The target was acetolactate synthase from Rhodobacterales, and the sequence used may represent a single domain of it. The site comprised a helical stretch and the neighbouring strands and loops near the N-terminus. The binder was a 116-residue nanobody.

Target sequence: MPSGQEISFYDVVEDADAHEGGLWRYRFLTPGISRDGGTVPVETALADIEALCGTFVVADLGRFDVAPDRVVITFMDRPVVFGQATPEATQFFEAFLIEDGKCIWEGF

Starting nanobody: EVQLVESGGGQVETGGSLRLSCQASGSLDDLIIIAWFRQRPGKEREFVATIFIDDDTKTYGSSVKGRFTISRDNAKSTVYLQMNSLKPEDTAVYYCYAFRNYGQSWGQGTQVTVSS

Predicted structure:
């Protein structure tokens, strides 16, 4: 990763009805972004997210017959229950359009 | 960190075949995926093929499906890319990629050149 931080794949959450072509949320554990002792700043973490989209996420999407046309990649400094407010957790995310096996950043 | 070393690149005529190898420094069992990407001249890196270590599922990019086959030999800690029916547009540097929890690795790349 651009930052050199450790990143663990956590899960994929399908966000049904979020978007016509499908939207999946790929979530990763990244202790380095923690507000309480983490050393990875937000700008660097977002660069890691972009790199993961073009590598691991694109490769993982290839095994599904019906894959989404959008993904959101989320870094969490600790496990978070999806849909539950967890204000003590640090989370960063970016959204991407998936086109022909490529990630196109939507966040400008 | 897993070290990856590609080999098997070279020059071949249109319609020909090559087999690329990617040797990992440790057991493949520690990986989630091992994959091939390529970068064609003046283009962004693109996905070619993936093998999932836990269930041996194999997937391919649309431009190579039916022509390329990914496989592995656990005893040698090696993943292969068999490239058949090569076309000039397959000319690229081919990179091996591995992802595991707490890390990912890239090889140095191997050049494949397909002449007309």
């Amino acid at each position: 990763m651009p930052s050199g931080q450790e990143i663990s794949f956590y899960d994929v959450v399908e966000d049904a009805d979020a978007h016509e072509g499908g939207l999946w949320r790929y979530r990763f554990l990244t202790p380095g972004i923690s507000r309480d002792g983490g050393t990875v700043p937000v700008e660097t973490a977002l660069a890691d997210i972009e790199a993961l989209c073009g590598t691991f996420v694109v490769a993982d999407l290839g095994r599904f017959d019906v894959a989404p046309d959008r993904v959101v990649i989320t870094f969490m400094d600790r496990p978070v229950v999806f849909g539950q407010a967890t204000p003590e957790a640090t989370q960063f995310f970016e959204a991407f359009l998936i086109e022909d096996g490529k990630c196109i950043w939507e966040g400008f | 960190e897993v070290q990856l070393v590609e080999s098997g690149g070279g020059q071949v005529e249109t319609g020909g075949s090559l087999r690329l190898s990617c040797q990992a420094s440790g057991s493949l069992d520690d990986l989630i995926i091992i994959a091939w990407f390529r970068q064609r001249p003046g283009k962004e890196r693109e996905f070619v093929a993936t093998i999932f270590i836990d269930d041996d599922t194999k997937t391919y990019g649309s431009s190579v499906k039916g022509r390329f086959t990914i496989s592995r030999d656990n005893a040698k800690s090696t993943v292969y890319l068999q490239m058949n029916s090569l076309k000039p547009e397959d000319t690229a540097v081919y990179y091996c990629y591995a992802f595991r929890n707490y890390g990912q690795s890239w090889g140095q790349g191997t050049q494949v050149t397909v002449s007309s």

Nanobody residues were numbered sequentially along the chain. Every structure and outcome here was computed rather than measured.

## Variant 1: K58→T/T59→A

The predicted binding outlook for K58→T/T59→A was positive. In CDR2, alanine lay against target G62 and R63 as threonine had, while position 58 made no steady contact before or after. The contacts did not explain the gain, and both swaps were carried forward.

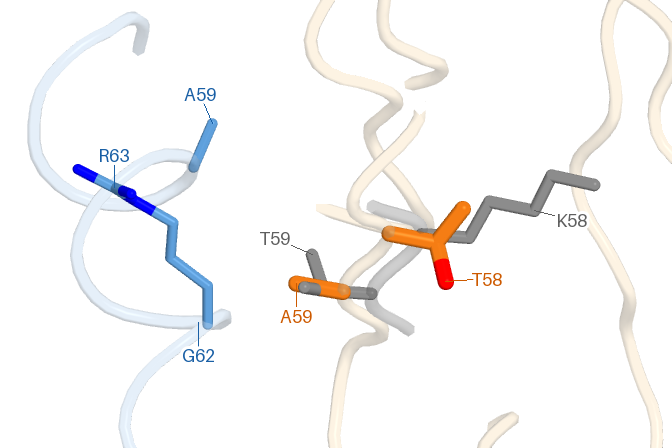
K58→T/T59→A near target A59, G62 and R63, with old side chains in gray, new ones in orange and target residues in blue. The close-ups each come from a single predicted structure, whose polar contacts are dashed; the text follows the consensus of the predictions, so the two can differ.

## Variant 2: F52→L/N101→D

F52→L/N101→D rendered the binder far less sticky in the prediction, with no reliable placement on the target. Binder F52 in CDR2 had rested on target D60 and R63, and N101 in CDR3 on target S8. Either the lost ring or an added negative charge near an acidic target could have been responsible.

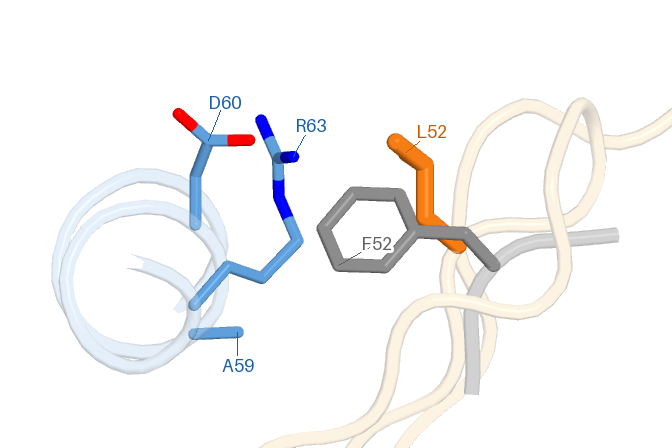
F52→L beside target A59, D60 and R63.

## Variant 3: I33→L/Y97→D

Grafting I33→L/Y97→D onto the running best greatly loosened its modelled grip, leaving the complex uncertain. Binder I33 in CDR1 had touched target F56, while Y97 in CDR3 had both covered and hydrogen-bonded to target T55. Short, charged aspartate probably could not fill both roles, although leucine may also have contributed.

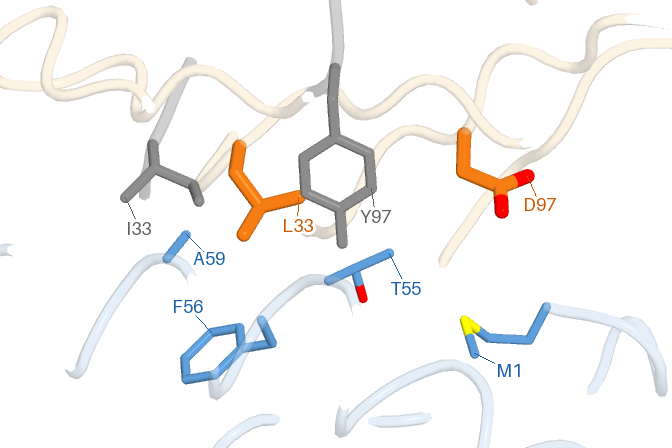
I33→L/Y97→D with target M1, T55, F56 and A59.

## Variant 4: F99→R

For F99→R, the computed outlook was strongly negative, and no dependable pose emerged. Binder F99 in CDR3 had nestled against target L52 and F56. Arginine presumably brought a charge into a hydrophobic patch that could not compensate for it.

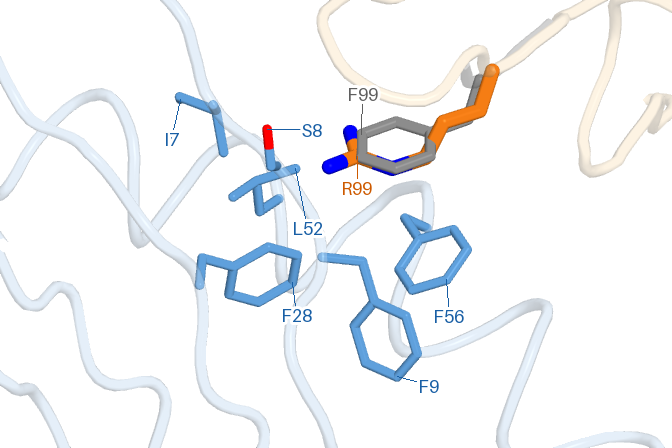
F99→R laid onto the earlier design's pose, among target I7, S8, F9, F28, L52 and F56.

## Variant 5: I33→V/F99→Y

I33→V/F99→Y was predicted to make the binder much less sticky, and its position became unresolved. Both original side chains had touched target F56. Valine removed a carbon and tyrosine added a hydroxyl, suggesting that this nonpolar patch was sensitive to small changes, though their effects could not be separated.

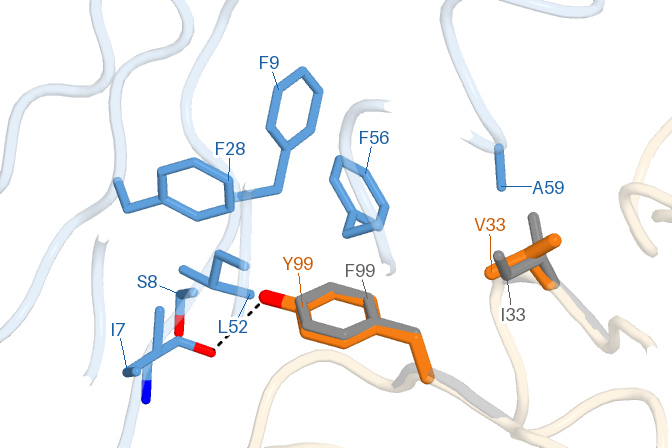
I33→V/F99→Y near target F9, F28, L52, F56 and A59.

## Variant 6: I33→K/Y97→F

Adding I33→K/Y97→F sharply weakened the predicted grip, with no convincing complex. Lysine put a charge where isoleucine had met target F56, and phenylalanine lacked the hydroxyl that had bonded to target T55. Either change could have sufficed.

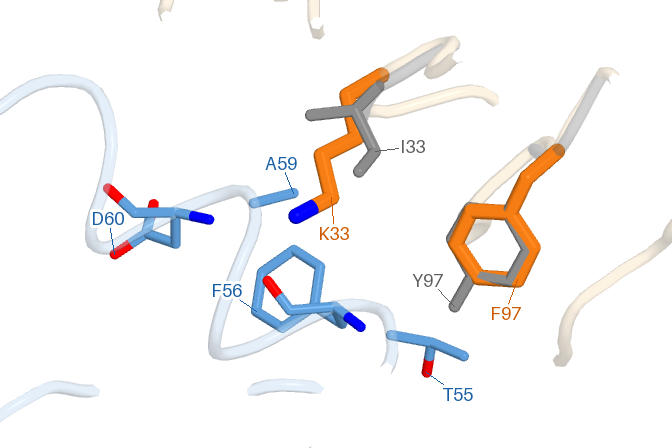
I33→K/Y97→F laid onto the earlier design's pose, beside target T55, F56, A59 and D60.

## Variant 7: I33→F

The modelled outlook for I33→F was favorable, and the swap was kept. The ring retained the contact with target F56 and extended to target A59, apparently covering more of the helix. CDR2 also engaged further: binder F52 reached target A59, while binder D55 formed a salt bridge and T57 a hydrogen bond with target R63. Binder F99 lost its contact with target L52.

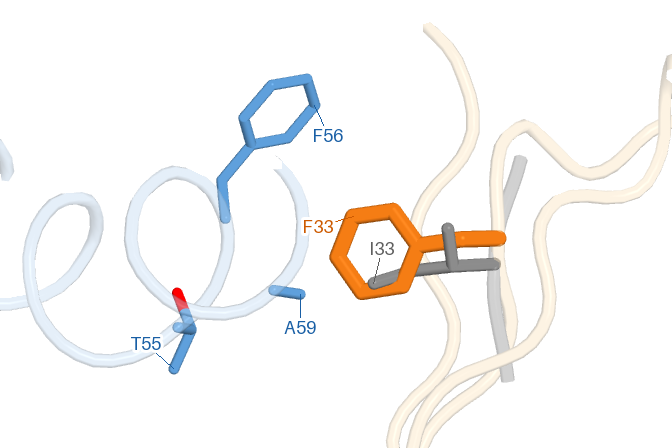
I33→F against target T55, F56 and A59.

## Variant 8: T50→K

T50→K left the binder far less sticky by prediction, without a trustworthy pose. The compact CDR2 threonine had sat against target A59. A long, charged lysine probably found neither room nor a partner so close to the helix.

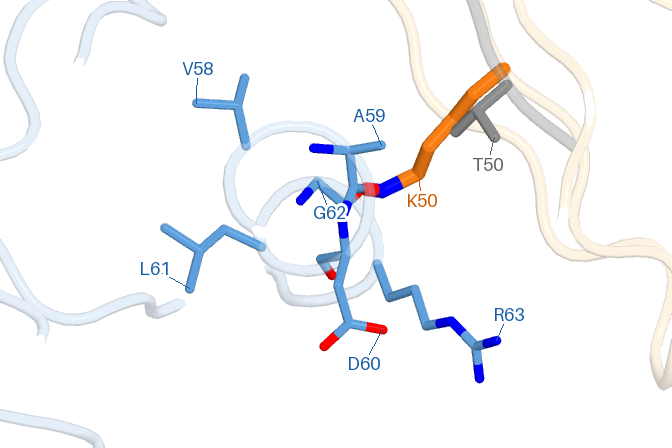
T50→K beside target V58 through R63.

## Variant 9: F52→Q/Q104→F

Introducing F52→Q/Q104→F severely loosened the computed grip, and the binder had no settled placement. Binder F52 had spanned target A59, D60 and R63, and Q104 in CDR3 had touched target M1. Glutamine offered less flat, nonpolar surface to the helix, but the new ring at 104 could also have interfered.

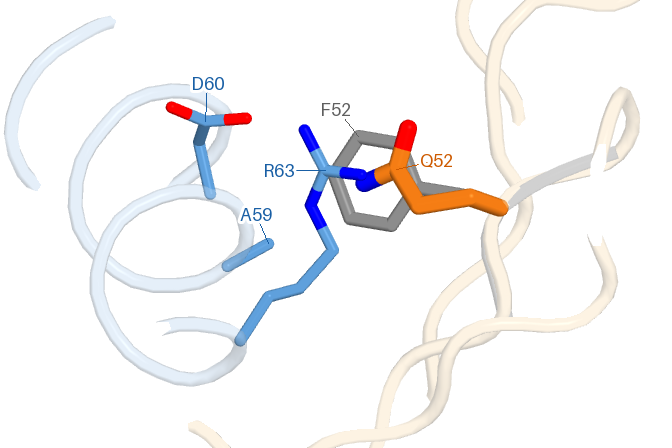
F52→Q laid onto the earlier design's pose, near target A59, D60 and R63.

## Variant 10: F33→Y

The predicted outlook for F33→Y was very poor, and the pose was no longer credible. Only a hydroxyl had been added to the ring that met target F56 and A59. The space there was probably too tight or too nonpolar to accept it.

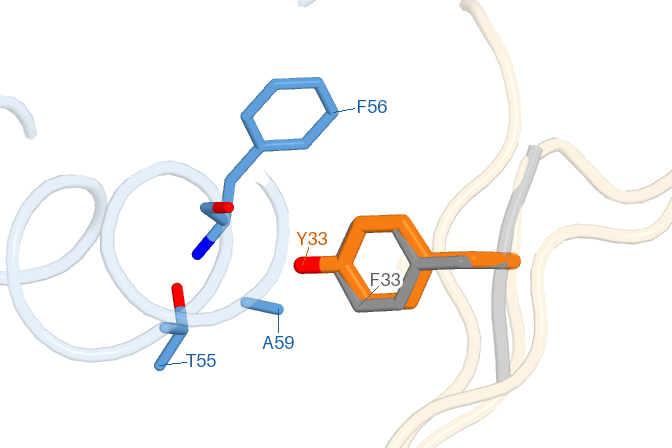
F33→Y near target T55, F56 and A59.

## Variant 11: I32→L/F52→L

With I32→L/F52→L, the binder was expected to be much less sticky, and no clear arrangement emerged. Binder I32 in CDR1 had contacted target F9, and F52 had covered target A59, D60 and R63. Every variant replacing F52 had fared badly, which implicated its ring, although each carried a second swap.

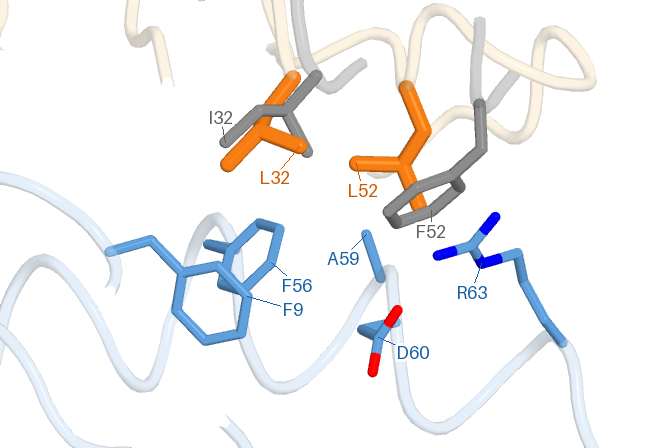
I32→L/F52→L with target F9, F56, A59, D60 and R63.

## Variant 12: N101→R/Y102→R

Placing N101→R/Y102→R on the running best loosened its predicted grip. In CDR3, N101 had hydrogen-bonded to the backbone of target F9, Y102 had paired backbone to backbone with target I7, and both had touched target S8. The arginines only grazed this segment, and binder T57 and A59 lost hold of target R63. Any attraction to the acidic target apparently failed to offset the poorer fit.

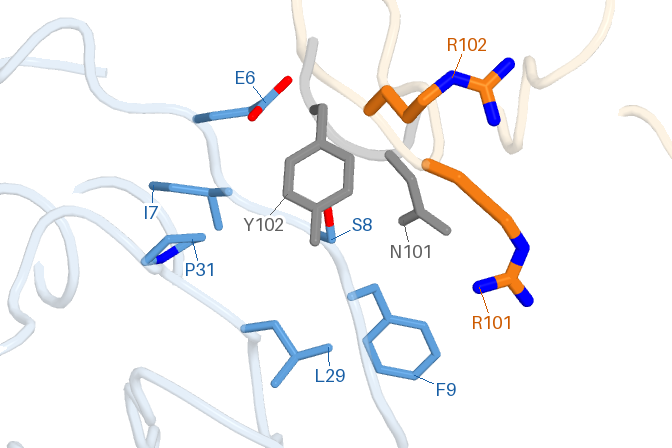
N101→R/Y102→R along target E6, I7, S8 and F9.

## Variant 13: Y102→K

For Y102→K, the computed binding outlook was positive, and lysine was carried forward. It preserved the backbone pairing with target I7, added a hydrogen bond through its backbone to target S8, and lay against target E6. Binder I32 also regained target F56. The nearby glutamate may have suited lysine's charge, although no salt bridge appeared.

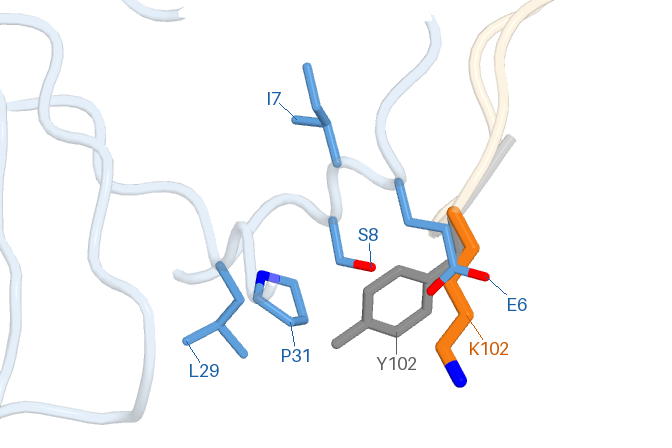
Y102→K beside target E6, I7 and S8.

## Variant 14: I32→W/F99→S

I32→W/F99→S rendered the binder far less sticky in the model. Tryptophan exchanged isoleucine's contact with target F56 for contacts with target F9 and R63 and a hydrogen bond to target D60. Serine kept only target F56, where phenylalanine had also reached F28 and L52. Despite new contacts elsewhere, binder T57 and A59 lost target R63. An underfilled hydrophobic patch, displacement by tryptophan, or both could explain the decline.

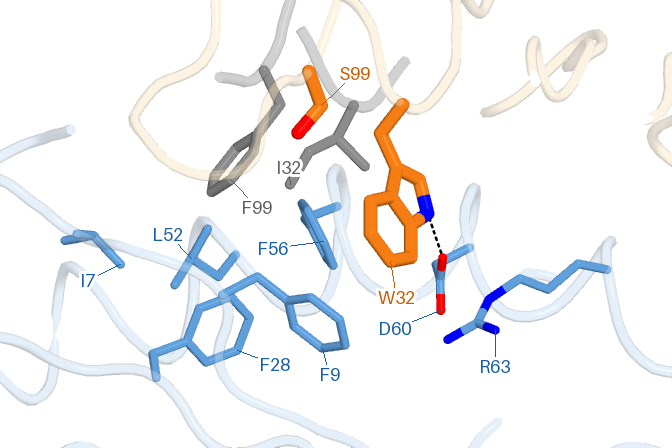
I32→W/F99→S among target F9, F28, L52, F56, D60 and R63.

## Variant 15: F33→M

Grafting on F33→M weakened the modelled grip. Methionine still touched target F56 but no longer reached target A59. Binder F99 gained target F9, but binder I32, F52 and N101 lost target F56, A59 and S8, respectively. A flexible chain seemed to support the surrounding interface less well than the rigid ring.

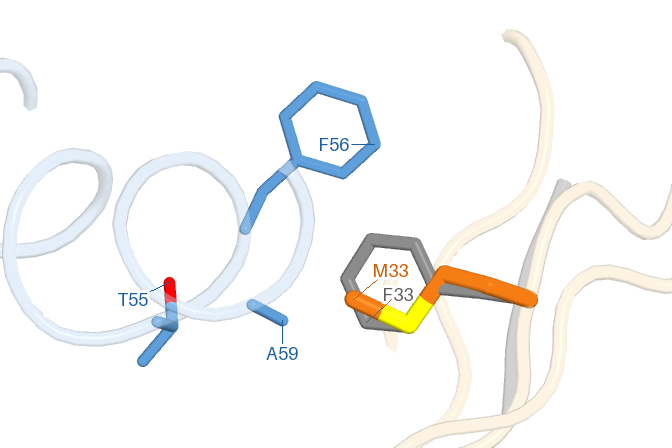
F33→M near target T55, F56 and A59.

## Variant 16: T57→S/Q104→I

The predicted outlook for T57→S/Q104→I was favorable, and both swaps joined the running best. Serine maintained the CDR2 hydrogen bond to target R63, and isoleucine met target M1 as glutamine had. A nonpolar partner may have suited that methionine, but the unchanged contacts credited neither swap in particular.

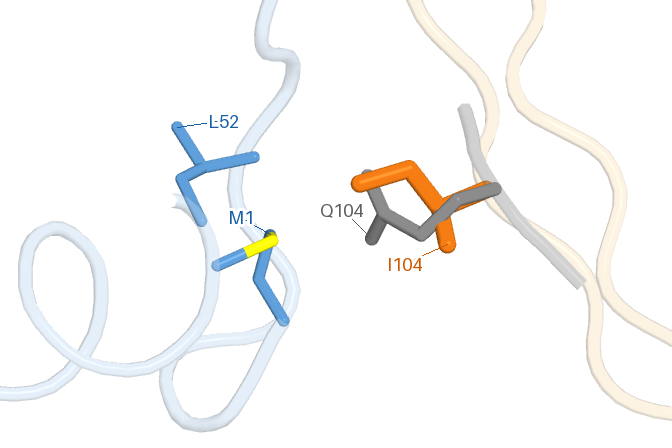
Q104→I near target M1 and L52.

## Variant 17: N101→K

N101→K was computed to make the binder much less sticky. Asparagine had rested on target S8 and bonded to the backbone of target F9, whereas lysine made only a backbone hydrogen bond to S8. Binder K102 lost target E6 and I7, and binder D55 lost its salt bridge to target R63. The short, neutral amide probably held CDR3 in register in a way lysine could not.

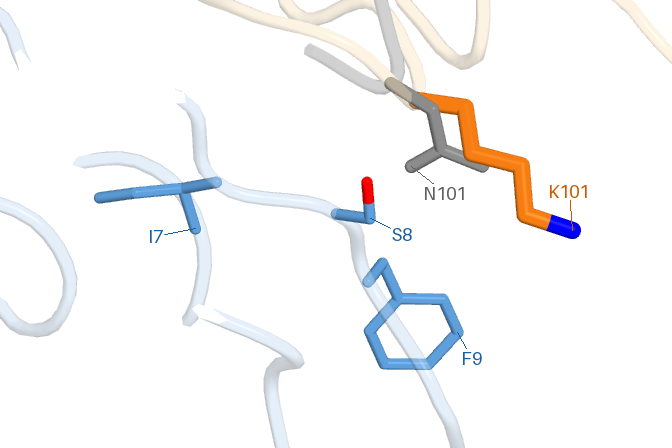
N101→K alongside target I7, S8 and F9.

## Variant 18: T58→I

Adding T58→I left the predicted grip essentially unchanged, and threonine was retained. This CDR2 residue had only brushed target G62 and R63, and isoleucine brushed only R63, so its chemistry probably mattered little.

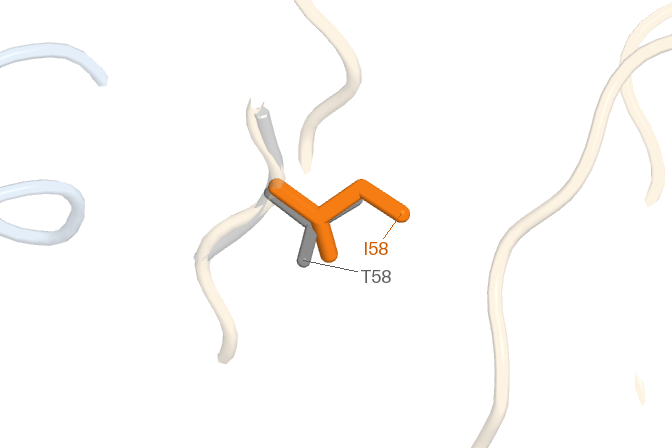
T58→I, with no target residue close enough to be drawn.

## The final design

The overall best was variant 16, carrying I33→F/T57→S/K58→T/T59→A/Y102→K/Q104→I. It was predicted to bind far better than the starting nanobody, through a confidently modelled interface.

Final sequence: EVQLVESGGGQVETGGSLRLSCQASGSLDDLIFIAWFRQRPGKEREFVATIFIDDDSTAYGSSVKGRFTISRDNAKSTVYLQMNSLKPEDTAVYYCYAFRNKGISWGQGTQVTVSS

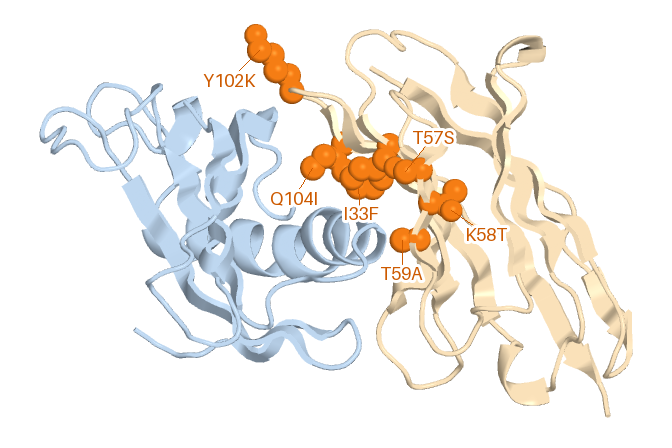
The final complex, with the target in pale blue, the binder in pale orange and side chains differing from the start as orange spheres.

## What the predictions favored

Around target F56, the predictions favored phenylalanine at binder positions 33 and 99, flanked by I32. Along the rest of the helix, they favored a compact residue at binder 50 and, less certainly, an aromatic ring at 52 and a hydrogen-bonding tyrosine at 97. Binder framework residues F37, F47 and W106 also met the helix but were never varied. Target R63 was held by an acid at binder 55 and a small hydroxyl at 57, with alanine at 59 alongside.

At the target's N-terminal segment, the preferred binder had asparagine at 101, lysine at 102 with its backbone pairing intact, and possibly a nonpolar residue at 104. The clearest changes to avoid were a hydroxyl or flexible chain in place of F33, and long, positively charged side chains at 50, 99 or 101.